Interviewer: The target is a rhodanese-like domain-containing protein from Roseobacteraceae: MSPTEAHQAAQTGDILLVDIRRPDEWQKTGVPLHALTLDLRMQEFVSELQEARASHNQPIAVICARGVRSAKLSRQLEKAGIGPIFDVSEGMLGSRLGPGWLGHGLPVRKVQ

The starting binder is a nanobody, numbered sequentially along its chain: EVQLVESGGGLVQAGGSLRLSCVASGITLKNKSVAWYRQPPGNERDWVATIVLKVGKPADSVKGRFTVSRDNAKNTLYLQMNSLEPEDTATYYCWDNKNGIWGQGTLVTVSS

The two are predicted to dock like this:
Amino acid sequence: MSPTEAHQAAQTGDILLVDIRRPDEWQKTGVPLHALTLDLRMQEFVSELQEARASHNQPIAVICARGVRSAKLSRQLEKAGIGPIFDVSEGMLGSRLGPGWLGHGLPVRKVQ
Amino acid sequence: EVQLVESGGGLVQAGGSLRLSCVASGITLKNKSVAWYRQPPGNERDWVATIVLKVGKPADSVKGRFTVSRDNAKNTLYLQMNSLEPEDTATYYCWDNKNGIWGQGTLVTVSS
């Protein structure tokens, strides 16, 4: 899923977009405007993710810095029967797949 | 009145292919999260595939064999099913997650 597609779908509530990075990373760049912030390292990550969904079938898209953490997480969630899961593979900062959320000039919000 | 109408089901030999269609009326499917589910005889409905915008995600059980797509001009969702197995025998439903609407279903029977 591209950053532009993730932004559009999150804006309408057609997906739950989740920034899985650490809080220090959120503070440096901001987070996607319509994203839930949820630190991947939390013990309650999966239960908090499921509780945040508007319905048990709402698709989830995950984004990290450069697509490495989000690719691994998406495979783990699919293996656990949690889905549908989409990977925003360009990340916030970009990867070999493209310039990322920030490189596309997509909107961010500050976190406290 | 909002309706989803599935078609394209039937009897097919193992290893064969079918293409299912789901035509929406009373709503626009463009840019919405829509999905295919299936109910095997005597079993509960299982998730098959979801599409968000242009991005399709198949369930692991059908990955590489089934492809979800849509035609926004025709307000139609598709499921291309290849390399069909007897275990794929089910009634197939399309689902609009946001409005909570199921189609009537189309029966697919895969003979050995």

Where do they meet?

Designer: The structures, and every verdict on binding, come from computation rather than measurement. The binder's CDR2 covers the target's Met1, Ile15 and Phe86 and reaches helical Glu5, Gln8 and Glu78. CDR1 meets the target's Asp14 and Pro59, CDR3 its Thr12 and Ser55, and the framework its Asn57 and Pro84. Each step is compared with the reference, the best design so far.

Interviewer: Would the nanobody bind better or worse after V52Y with N97T?

Designer: Far worse, by prediction. Val52 nestles among the target's Met1, Ile15, Pro59 and Phe86, while Asn97 hydrogen-bonds to its Ser55. The variant finds no reliable placement. Tyrosine may be too bulky or threonine too short, but their effects cannot be separated.

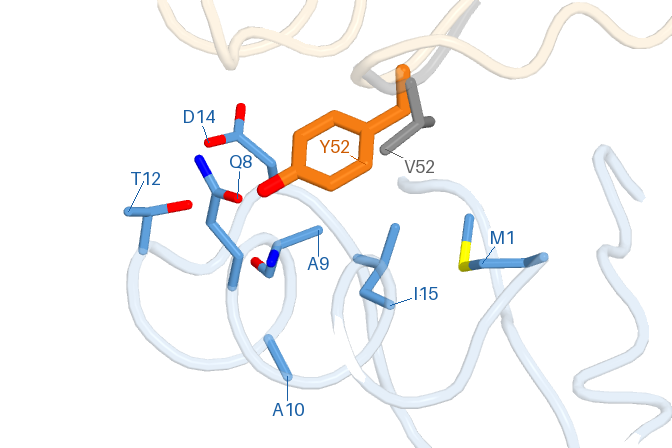
V52Y overlaid on the earlier pose, with the old side chain gray, the new one orange, and target residues including Met1, Asp14 and Ile15 blue. Only one of the repeated predictions is pictured each time, with dashes for its possible hydrogen bonds; the text goes by what most predictions agree on, which may be fewer bonds.

Interviewer: Were it to carry N31F, how would it fare?

Designer: Likely worse than the reference. Asn31 in CDR1 only grazes the target's Gln8 and Asp14, and phenylalanine merely brushes Thr12 and Asp14. Binder Ser33 gains a hydrogen bond to that aspartate's backbone, but the ring probably stays exposed on a polar rim.

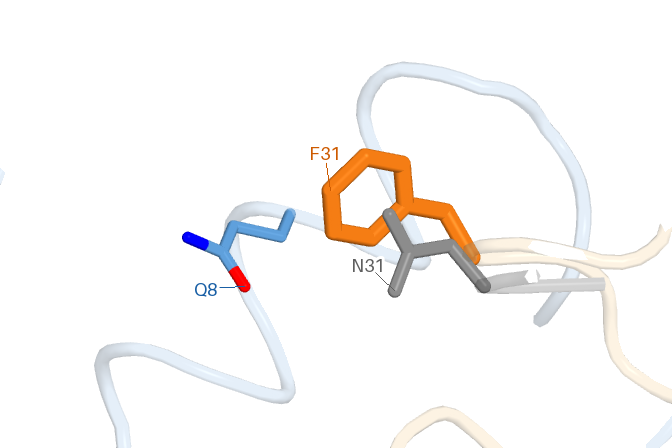
N31F with the target's Gln8.

Interviewer: Is K57Y with W95Y likely to strengthen binding?

Designer: No, it probably weakens it greatly. Lys57 in CDR2 forms a salt bridge with the target's Glu78 and rests on Phe86; Trp95 in CDR3 skims the target's Asn57. The variant's position is uncertain. Losing the charge pair could matter, though either mutation may be responsible.

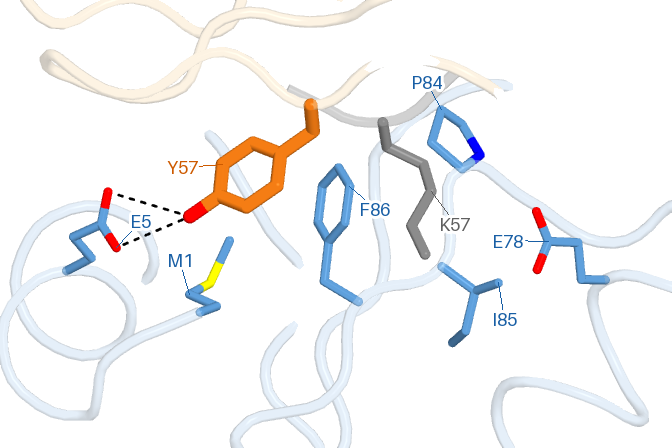
K57Y with target residues including Glu78, Pro84 and Phe86.

Interviewer: Should V52I gain or lose affinity?

Designer: It is likely to lose affinity, and no dependable pose emerges. Isoleucine is just one carbon larger, which suggests that valine already fills the space by the target's Met1, Ile15 and Phe86.

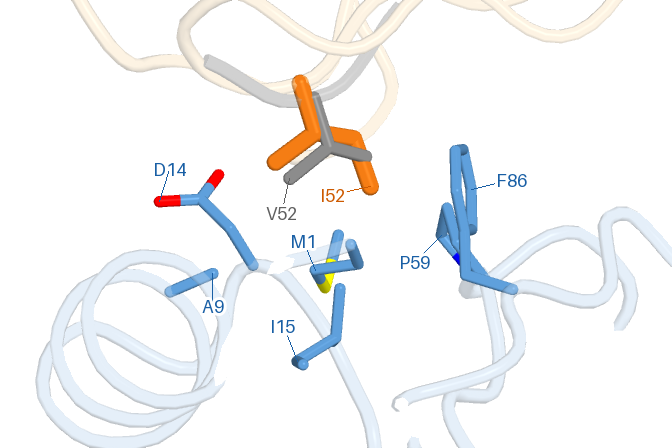
V52I with target residues including Met1, Ile15, Pro59 and Phe86.

Interviewer: Better or worse after N31P?

Designer: Worse, the prediction says. Proline loses asparagine's faint contacts. Binder Lys32 now leans on the target's Asp14, while Ser33 leaves its Pro59, so the rigid ring may reshape CDR1.

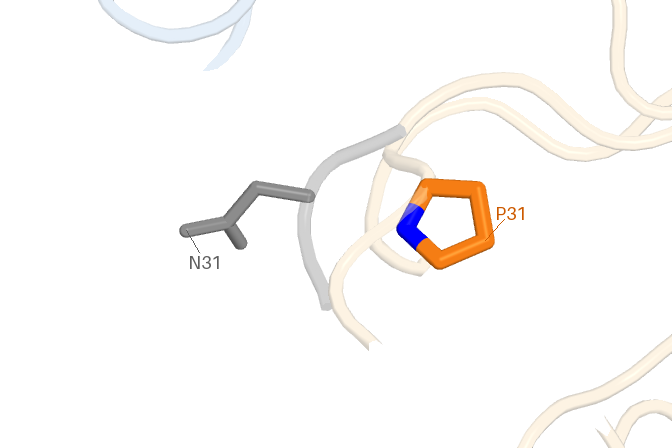
N31P with the old binder overlaid on the new pose and no target residue close enough to draw.

Interviewer: How would G100R compare?

Designer: Likely better than the reference, so it is kept. Glycine in CDR3 makes no lasting contact, whereas arginine hydrogen-bonds to the backbone of the target's Ala54. Its length plausibly brings a donor within reach of that loop.

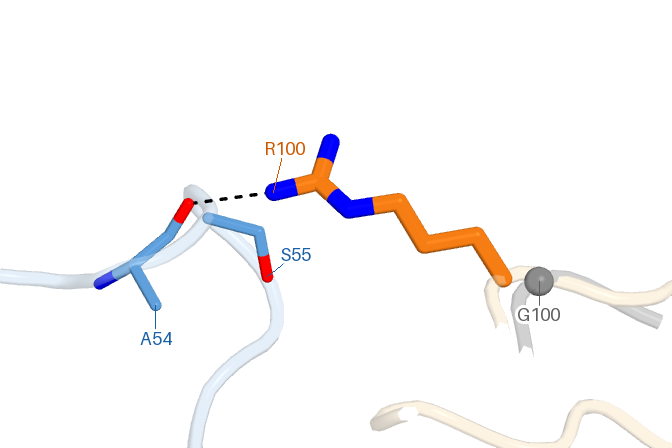
G100R with the target's Ala54 and Ser55.

Interviewer: Is L53V likely to tighten binding?

Designer: No, it is probably neutral, and leucine stays. Leu53 in CDR2 lies against the target's Glu5 and Gln8. The shorter valine touches only Glu5, so the Gln8 contact seems dispensable.

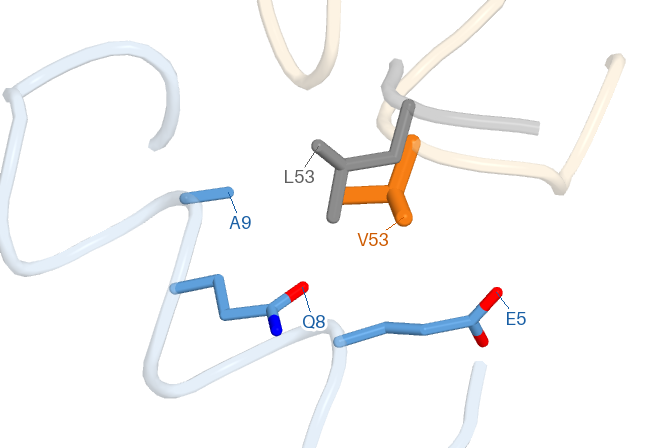
L53V with the target's Glu5, Gln8 and Ala9.

Interviewer: Does G56K stand to gain or lose affinity?

Designer: A gain is expected, and it carries forward. Neither glycine nor lysine holds a contact with the target, although neighboring Val55 firms up its packing on the target's Met1. Lysine may steady CDR2, but the contacts leave the gain largely unexplained.

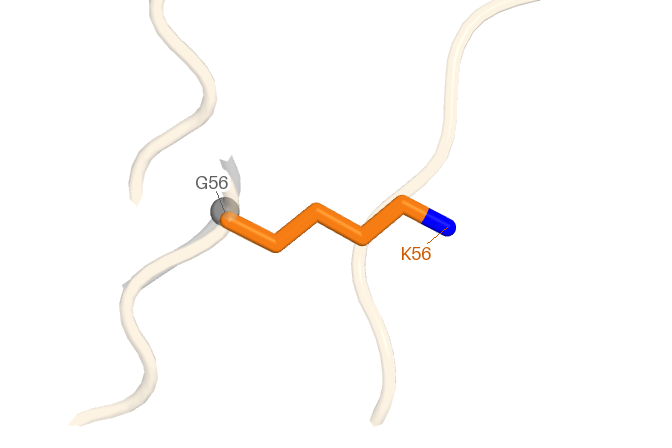
G56K, with no target residue close enough to draw.

Interviewer: Would binding be better or worse after S33V?

Designer: Worse, as modelled. Ser33 in CDR1 sits against the target's Asp14 and Pro59, with a backbone hydrogen bond to Asp14. Valine keeps the packing but loses that bond. Binder Asn97 also lets go of the target's Ser55 and Gln58, and Lys98 of its Thr12. Branching here may push the surfaces apart.

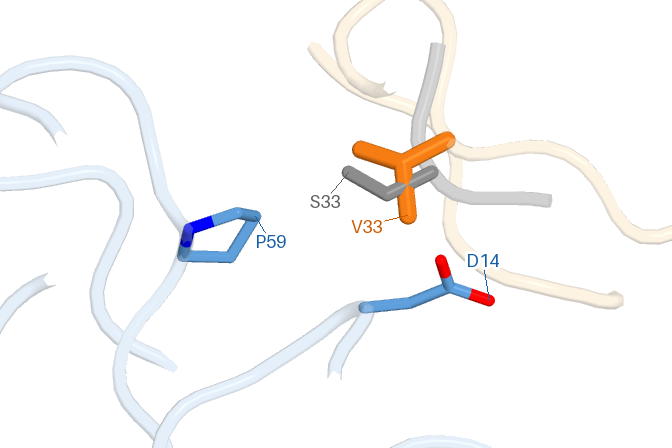
S33V with the target's Asp14 and Pro59.

Interviewer: How would S33K with V55M fare?

Designer: Likely far worse than the reference. Longer side chains replace Ser33, beside the target's Asp14 and Pro59, and Val55, on its Met1 and Phe86. The complex no longer settles convincingly. Crowding is plausible at either spot.

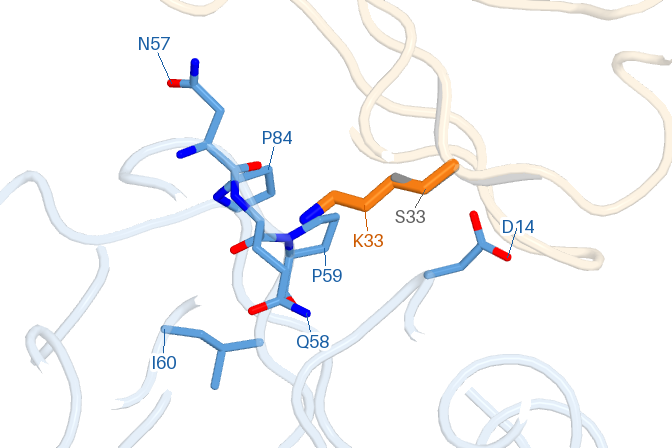
S33K overlaid on the earlier pose, with target residues including Asp14, Asn57 and Pro59.

Interviewer: Is S33D likely to strengthen binding?

Designer: No, it probably weakens it. Aspartate preserves serine's backbone bond and packing, but puts a negative charge beside the target's Asp14, where repulsion is the likely cost.

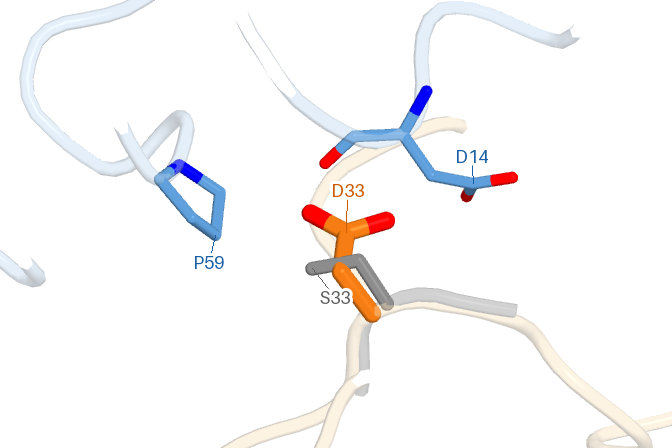
S33D with the target's Asp14 and Pro59.

Interviewer: Would you expect S33A with K98R to gain or lose affinity?

Designer: It is likely to gain, and both join the reference. Alanine retains serine's backbone bond and packing. Lys98 hydrogen-bonds to the backbone of the target's Thr12; arginine also bonds to Thr12 and adds a salt bridge with its Asp14. Binder Val52 loses touch with the target's Pro59. The new charge pair is an appealing explanation, but neither mutation appears alone.

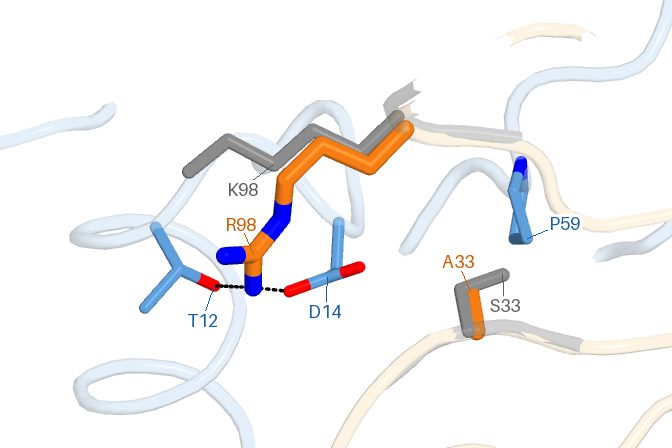
S33A and K98R with the target's Thr12, Asp14 and Pro59.

Interviewer: Better or worse after L53Y with R100Q?

Designer: Worse, computationally. Tyrosine extends leucine's packing on the target's Glu5 and Gln8 to Ala9. Glutamine gives up arginine's bond to the target's Ala54 backbone, only brushing Ala54 and Ser55. That loss may outweigh the packing, though tyrosine could also hurt.

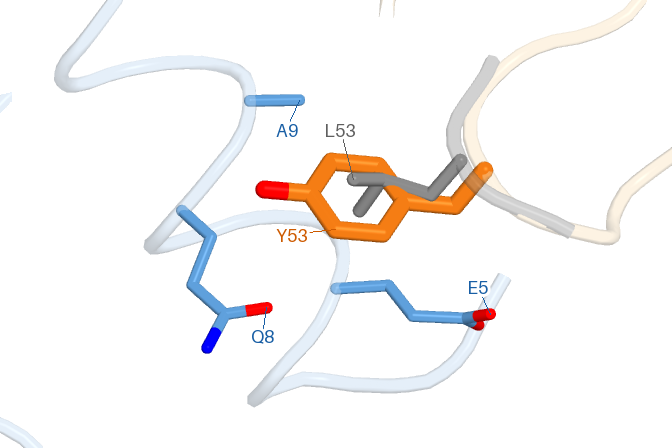
L53Y with the target's Glu5, Gln8 and Ala9.

Interviewer: How would the binder fare with A33L?

Designer: Likely far worse than the reference. Leucine still touches the target's Asp14 and Pro59 but loses alanine's backbone bond. Although binder Asn97 picks up a bond to the Asp14 backbone, Thr50 lifts off the target's Pro84, and Val52 off its Met1 and Ile15. The extra bulk seems to act as a wedge.

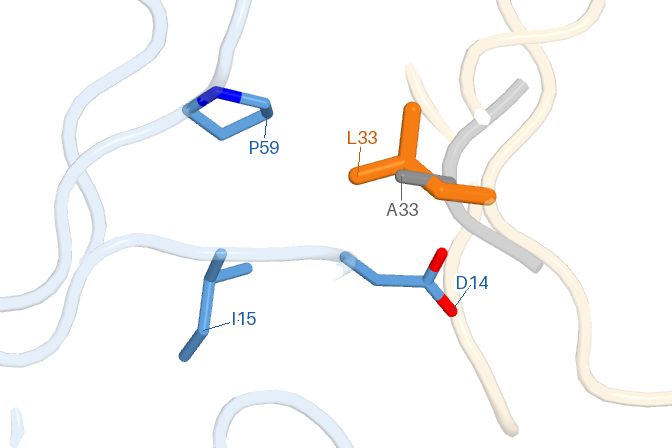
A33L with the target's Asp14, Ile15 and Pro59.

Interviewer: Is V52M with N97Q likely to improve binding?

Designer: No, it probably weakens it sharply. Methionine keeps valine's contacts with the target's Met1, Ile15 and Phe86. Glutamine keeps asparagine's packing and backbone bond at the target's Gln58 and reaches Pro59, but drops the Ser55 bond. Binder Ala33 leaves that proline, while Arg98 gains packing on the target's Thr12. Either longer side chain might disturb the fit.

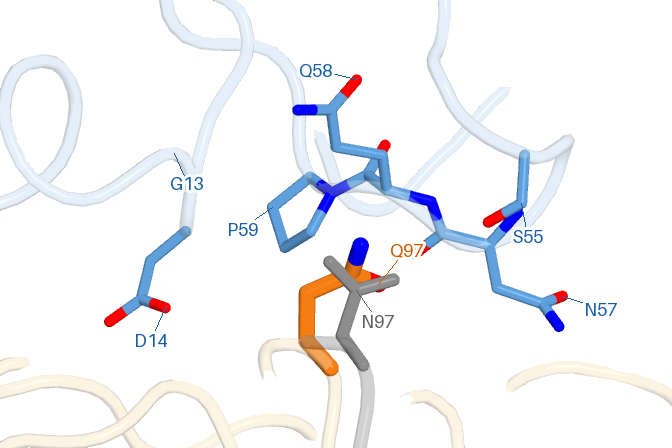
N97Q with target residues including Ser55, Gln58 and Pro59.

Interviewer: Is A33Y likely to gain or lose affinity?

Designer: Likely to lose a great deal. Alanine tucks against the target's Asp14 and Pro59, whereas tyrosine yields no trustworthy pose, presumably because its ring cannot fit.

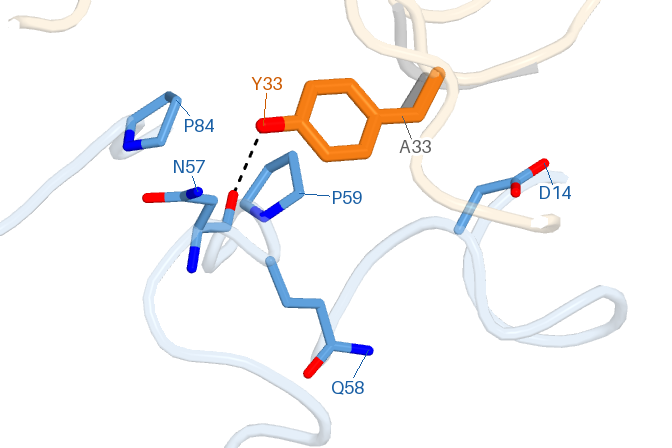
A33Y with target residues including Asp14, Gln58 and Pro59.

Interviewer: Which design is best overall?

Designer: The one carrying S33A, G56K, K98R and G100R, predicted to bind far better than the start, with a confidently modelled interface: EVQLVESGGGLVQAGGSLRLSCVASGITLKNKAVAWYRQPPGNERDWVATIVLKVKKPADSVKGRFTVSRDNAKNTLYLQMNSLEPEDTATYYCWDNRNRIWGQGTLVTVSS

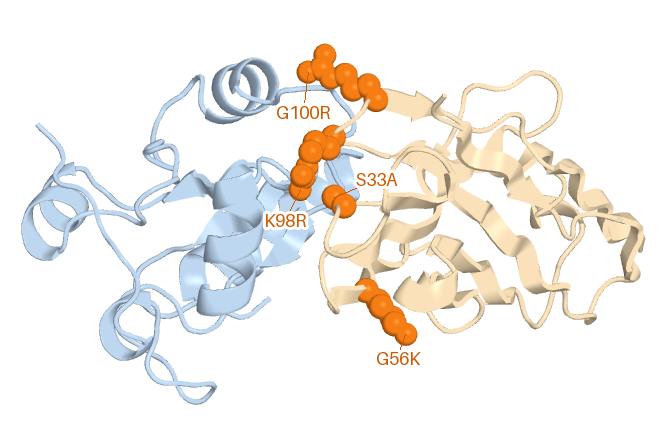
The final complex, with the target pale blue, the binder pale orange and the changed side chains as orange spheres.

Interviewer: What does this target want from a binder?

Designer: The predictions favor a compact center with long, positive side chains around it. Binder position 33 does best with alanine or serine, its backbone bonded to the target's Asp14. Val52 and Val55 cover the hydrophobic patch around the target's Met1 and Phe86, while Trp47 and Thr50 rest on its Pro84.

Around these, the favored design pairs Lys57 with the target's Glu78, Arg98 with its Asp14 and Thr12, Asn97 with its Ser55 and Gln58, and Arg100 with its Ala54 backbone. Lysine is preferred to glycine at binder position 56, and leucine or valine serves at 53. The predictions argue against bulk, branching or negative charge at 33, enlarging Val52, and phenylalanine or proline at 31.